The target is the cyanophage baseplate Pam3 plug gp18 domain-containing protein.

Target sequence: MSLRPYIPIEKDNLPEKFEFPFGIQTFIFGINYNSSEGYFTVDLYKADGTALVIGEKMVANQPLWSDVINPDMPAERIIPMDESDPTTDITFDNFGTNVRLYIDNLEEVND

Starting minibinder: SEEKRLLEEVLRKEKELMRVGQKFFRGEISREEAKRELERRFDEVIDAIKRLSPERREREIGGVAYLARLYKSAVGESPEKPLERLLEQ

Here is the predicted structure of the unmutated complex.
């Protein structure tokens, strides 16, 4: 079918902050793991460093910041999931290889 | 598992590729240096992906295609031949 891009993340290098381009815009991602509670979080910044989202919890199959209304947000949807097994939850062990941050434009961009 | 190790190697090579692009965006390396390093890192990503089963490779193509777009956006040209080899049917 269509290619499904993802944002590569190495769980053993967390916390990590890096630039990632979406079209003509570049955003800054901050990826963290909360080892005491057992979940990952995402921080999102504009290229100039302005914070857009801080501490968004990754939940399997839930698009990140889907309820945020802000014209500065990336148009792309980003979904943590295992595309081979939709019942898979996110664990430290499976993140990065099986569970990934997939980029999906189909639900938000109709063009 | 063996496939998990191979996938972790793909991931590691993808992150090394992204770091070259980030160094270029930050002005830490020249455009010419960035072109050479990106080509080398892209070849390494493709070699790592080729070690996966054919079915698993298909799942990795999306990330590689996006990184190739990063090449074009960052340095004006990308090594099209490695991407074409990966996309061979």

Structures and binding outcomes alike are predictions drawn from a model of the interface, not measurements.

Q: What happens when the binder's Met18, in helix 1, is swapped to Arg?

A: Predicted affinity falls sharply, so the starting sequence remains the working design. Met18 nestles against the target's Pro8, Phe18 and Phe20, whereas the mutant cannot be placed with confidence. This nonpolar patch probably suits a flexible, greasy side chain and offers little to offset a buried charge.

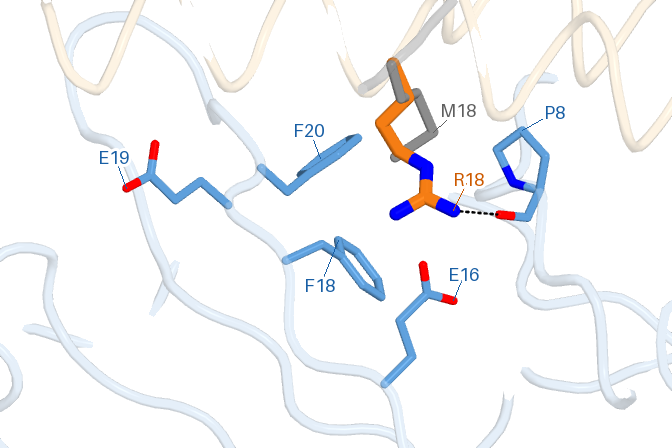
Met18 to Arg near target Pro8, Phe18 and Phe20, with the old side chain gray, the new one orange and target residues blue. Only one of the repeated predictions is pictured each time, with dashes for its possible hydrogen bonds; the text follows the consensus of the predictions, so the two can differ.

Q: How does the binder fare with Arg26 to Gly in helix 1 and Gly63 to Ser in helix 3?

A: The pair is expected to hurt badly. Arg26 forms a salt bridge with target Glu19, and Gly63 grazes target Arg4 and Tyr6. No reliable arrangement emerges for the mutant. Losing the bridge or crowding position 63 could each contribute.

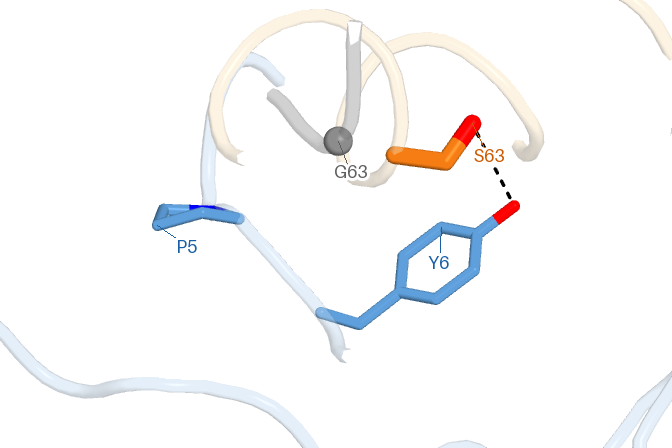
Gly63 to Ser beside target Pro5 and Tyr6.

Q: What about Glu60 to Trp in the binder's helix 3?

A: The calculation strongly disfavors it. Glu60 hydrogen-bonds to target Tyr6 and pairs with target Arg100. Tryptophan is much bulkier and cannot form that salt bridge, which may be why the mutant has no dependable binding position.

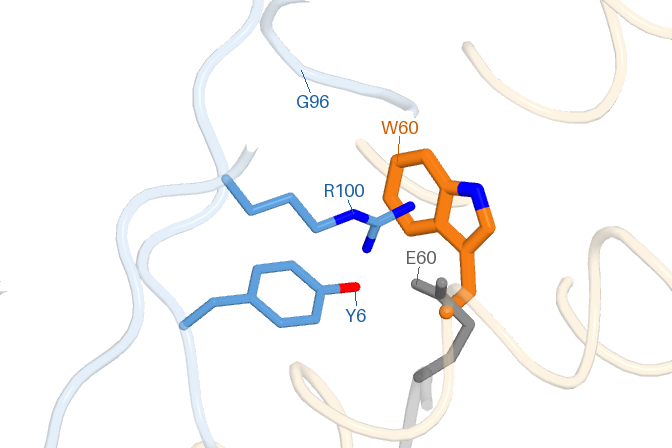
Glu60 to Trp with target Tyr6, Gly96 and Arg100.

Q: What follows from Glu14 to Pro and Lys15 to Arg, neighbors in the binder's helix 1?

A: Together they are predicted to impair binding. Glu14 hydrogen-bonds to target Tyr6, while Lys15 bonds to the backbone of target Pro8 and pairs with target Glu16. The mutant's placement is uncertain. Proline tends to disrupt helices, making it a natural suspect, but neither swap is tested alone.

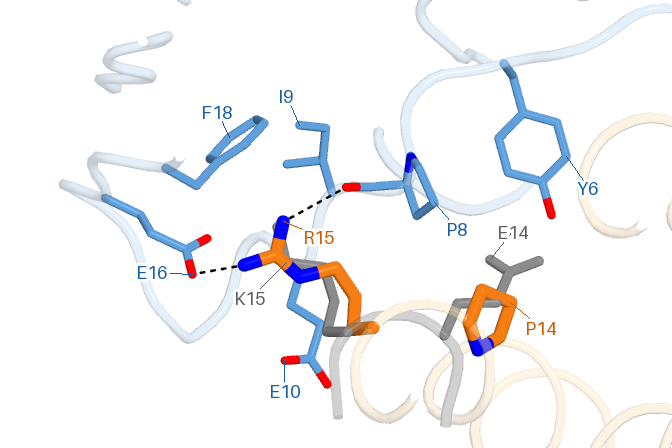
Glu14 to Pro and Lys15 to Arg near target Tyr6, Pro8, Glu10 and Glu16.

Q: How do Leu11 to Val in helix 1 and Ser78 to Glu in a loop affect the binder?

A: Predicted affinity rises, and this mutant becomes the working design. Leu11 touches target Pro8, Ile9, Glu10 and Gly96, and the smaller valine keeps only Ile9 and Glu10. Position 78 has no lasting contact before or after. The contacts do not explain the gain, and either swap could be responsible.

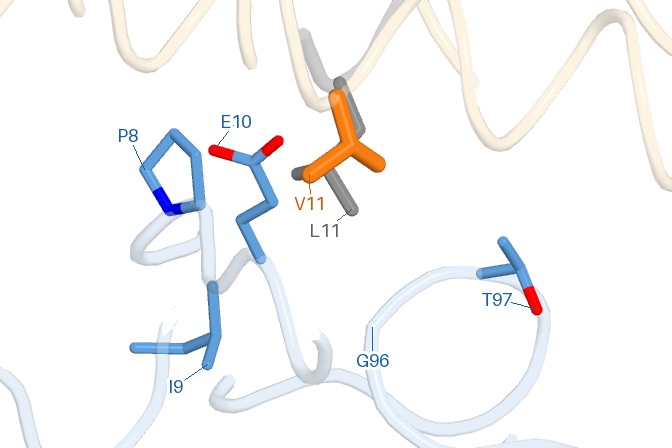
Leu11 to Val among target Pro8, Ile9, Glu10 and Gly96.

Q: What does Arg12 to Lys do in the binder's helix 1?

A: Predicted binding is essentially unchanged, and the swap is not kept. Both side chains lean on target Glu10, and both are long and positive, so they plausibly do the same job.

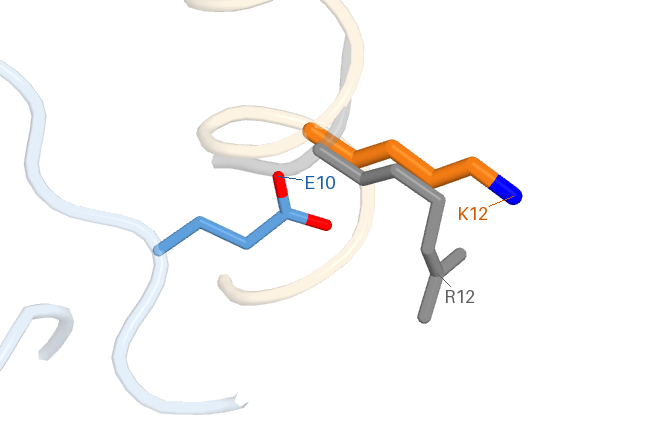
Arg12 to Lys beside target Glu10.

Q: And Ile61 to Glu, in the binder's helix 3?

A: The calculation shows no real preference, so Ile61 stays. Isoleucine rests on target Leu3, while glutamate only brushes target Met1, Ser2 and Leu3. Nonpolar contact with this end of the target chain seems to count for little.

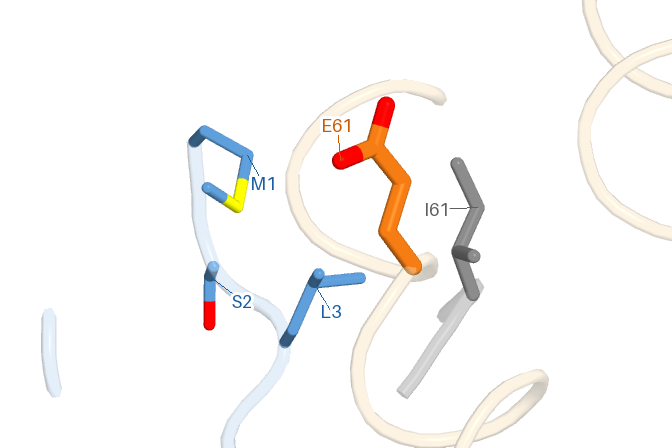
Ile61 to Glu near target Met1, Ser2 and Leu3.

Q: What if the binder's Arg12 to Lys comes with Arg69 to Tyr in helix 3?

A: This combination is expected to help, and both swaps enter the working design. Lys12 now only skims target Glu10, and binder Ile61 gains contact with target Met1. Since Lys12 alone makes no clear difference, the benefit probably comes from Tyr69 or the pairing. It may be indirect, as neither residue at position 69 steadily touches the target.

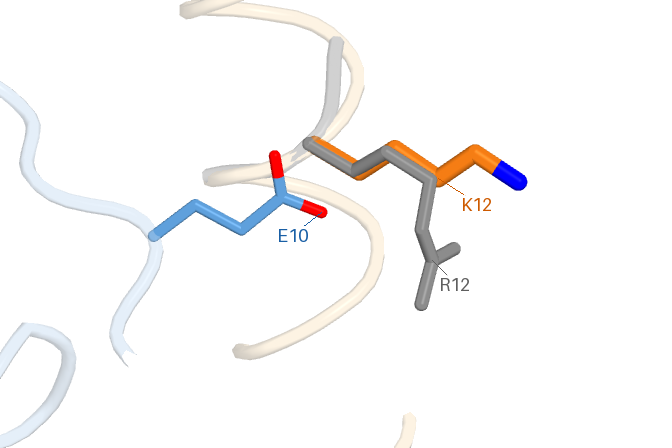
Arg12 to Lys in this mutant, with target Glu10.

Q: How does the binder respond to Met18 to Arg together with Glu84 to Arg in helix 4?

A: Predicted affinity drops steeply, and neither swap is kept. Glu84 has no regular partner on the target, while Met18 lies against target Pro8, Phe18 and Phe20. As with Arg18 alone, no convincing complex emerges, so the charge on that patch is the likely cause.

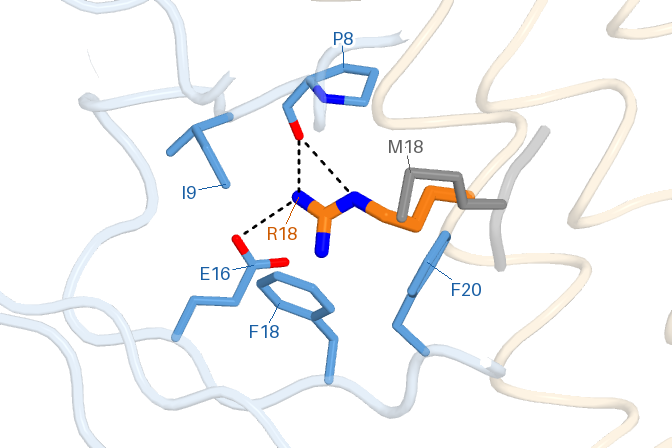
Met18 to Arg near target Pro8, Ile9, Phe18 and Phe20.

Q: What does the binder's Arg26 to Gly do by itself?

A: It is predicted to impair binding, so Arg26 stays. Glycine gives up the salt bridge to target Glu19, which probably matters, and may also loosen the helix. Elsewhere, binder Arg56 gains a hydrogen bond to target Asn98, and binder Lys4 loses its packing against target Asp93. The larger loss with Gly63 to Ser hints that serine adds its own cost, although the working design has since changed.

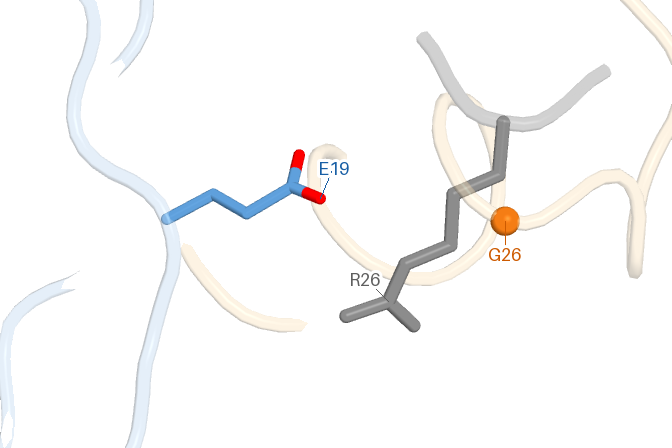
Arg26 to Gly opposite target Glu19.

Q: What comes of pairing Leu7 to Val with Met18 to Arg in the binder's helix 1?

A: The mutant is heavily disfavored by the calculation and is set aside. Leu7 ordinarily meets target Thr97, and Met18 the nonpolar patch, but the new contacts cannot be trusted. The result resembles the other Arg18 mutants and so says little about Val7.

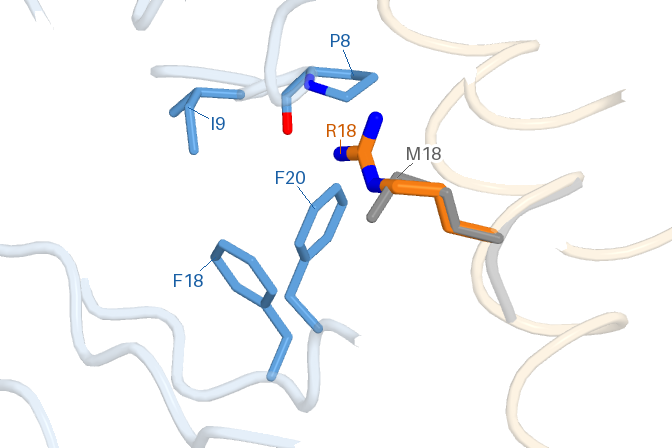
Met18 to Arg, with the mutant laid onto the earlier design's pose, near target Pro8, Phe18 and Phe20.

Q: What about the binder swaps Lys15 to Val in helix 1 and Glu39 to Asp in helix 2?

A: They are predicted to improve binding, and both are carried forward. Position 15 trades its hydrogen bond to the target's Pro8 backbone and its salt bridge with Glu16 for packing along Pro8, Ile9 and Glu10. Binder Leu67 also reaches target Pro8, while binder Lys4 loses packing against target Asp93. Close nonpolar fit may outweigh the lost polar bonds, though Asp39 could contribute despite making no steady contact.

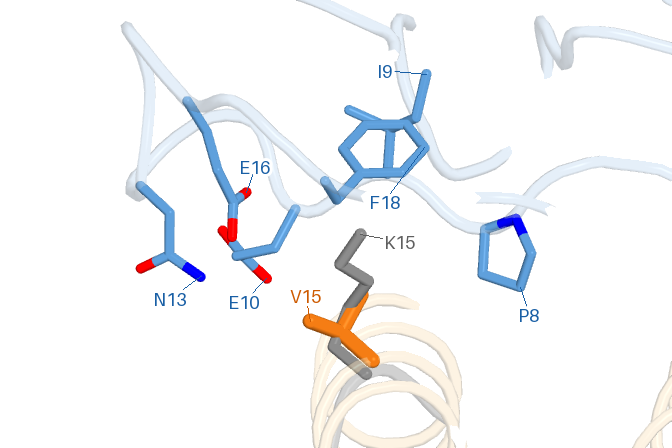
Lys15 to Val with target Pro8, Ile9, Glu10 and Glu16.

Q: How does the binder do with Gln22 to Arg in helix 1 and Glu58 to Tyr in helix 3?

A: Predicted affinity falls a long way, leaving the working design as it is. Gln22 hydrogen-bonds to the backbone of target Glu19, whereas arginine bonds to the backbone of target Lys17 and merely rests against Glu19. Tyr58 settles on target Met1, which Glu58 hardly reaches, and binder Tyr71 meets target Pro21. Added contacts evidently guarantee nothing. The displaced hydrogen bond may be costly, but the swaps are not separated.

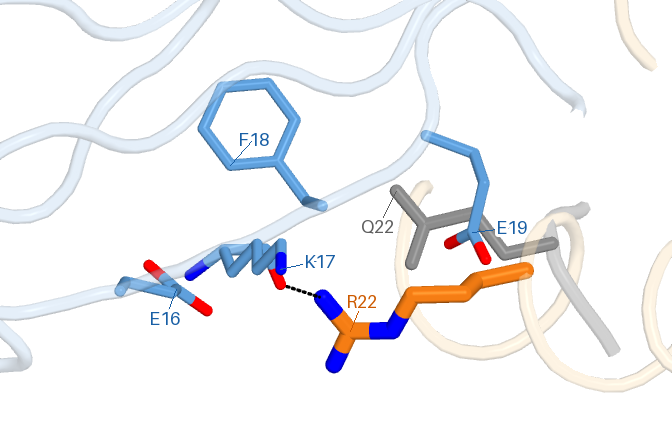
Gln22 to Arg alongside target Lys17, Phe18 and Glu19.

Q: What does the binder's Leu7 to Val do alone?

A: The calculation favors it, and Val7 joins the working design. Both residues sit against target Thr97, so the contacts give no clear reason, though the shorter side chain may fit more easily. This supports Arg18 as the source of the earlier pair's loss.

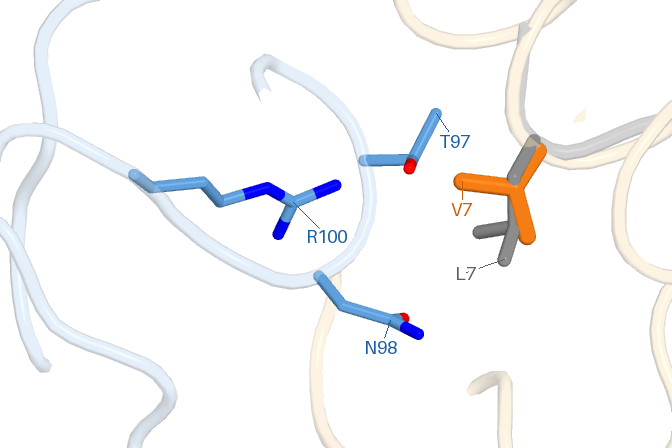
Leu7 to Val near target Thr97, Asn98 and Arg100.

Q: What happens with Gln22 to Asn and Glu58 to Lys in the binder?

A: These swaps are expected to hurt and are not kept. Asn22 retains the hydrogen bond to the target's Glu19 backbone, and Lys58, like glutamate, only grazes target Met1 and Ser2. The contacts leave the loss unexplained, with the shorter reach at 22 and the reversed charge at 58 both possible causes.

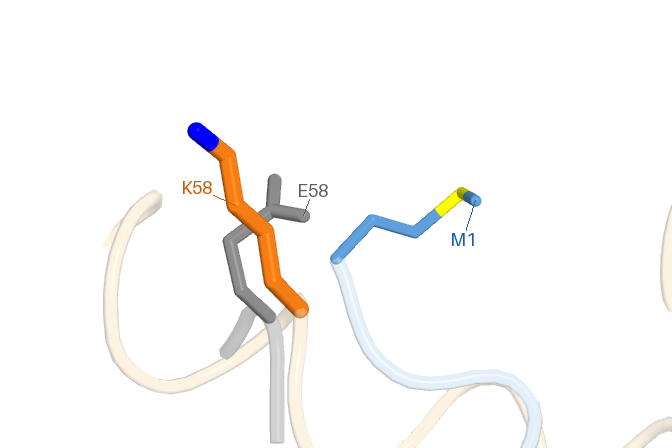
Glu58 to Lys near target Met1.

Q: How do Leu67 to Glu in helix 3 and Leu87 to Gly in helix 4 affect the binder?

A: They are predicted to impair binding severely. Glu67 still touches target Pro8 but puts a charge against its nonpolar ring. Gly87 loses a faint contact with target Met1 and may destabilize its helix. Among other shifts, binder Val11 loses contact with target Glu10, and binder Arg59 loses its salt bridge to target Glu83. Either swap could be unsettling the interface.

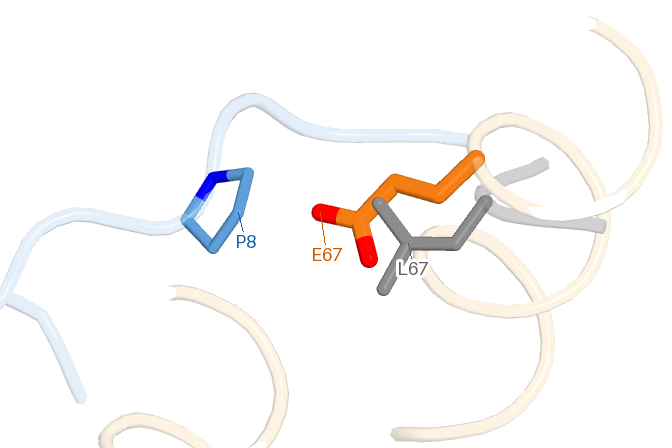
Leu67 to Glu beside target Pro8.

The best design overall carries Leu7 to Val, Leu11 to Val, Arg12 to Lys, Lys15 to Val, Glu39 to Asp, Arg69 to Tyr and Ser78 to Glu. Its predicted binding is far better than that of the starting design, and its interface is modeled with confidence.

Final sequence: SEEKRLVEEVVKKEVELMRVGQKFFRGEISREEAKRELDRRFDEVIDAIKRLSPERREREIGGVAYLAYLYKSAVGEEPEKPLERLLEQ

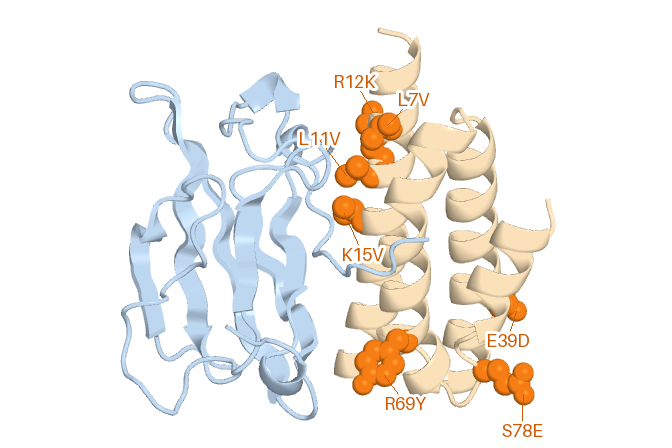
The whole final complex, with the target pale blue, the binder pale orange and side chains that differ from the start as orange spheres.

The predictions favor a binder whose helices 1 and 3 cover the target's Pro8, Phe18, Phe20 and Pro21 with largely nonpolar side chains: Met18, supported by Val15, Tyr66, Leu67 and Leu70. Compact valines suit binder positions 7, 11 and 15, although only Val7 is tested alone.

Around this patch, the favored design keeps matched polar partners. Binder Glu14 and Glu60 hydrogen-bond to target Tyr6, and Glu60 also pairs with target Arg100. Binder Gln22 and Arg26 hold the backbone and side chain of target Glu19, respectively. Binder Arg19 and Arg59, never varied, meet the acidic target residues Glu16, Asp82 and Glu83. Binder positions 12 and 61 tolerate the swaps tried.

The calculation argues most directly against arginine at binder position 18, tryptophan at 60 and glycine at 26. Paired swaps also suggest avoiding proline at 14, serine at 63, a negative charge at 67, glycine at 87 and changes to Gln22 and Glu58.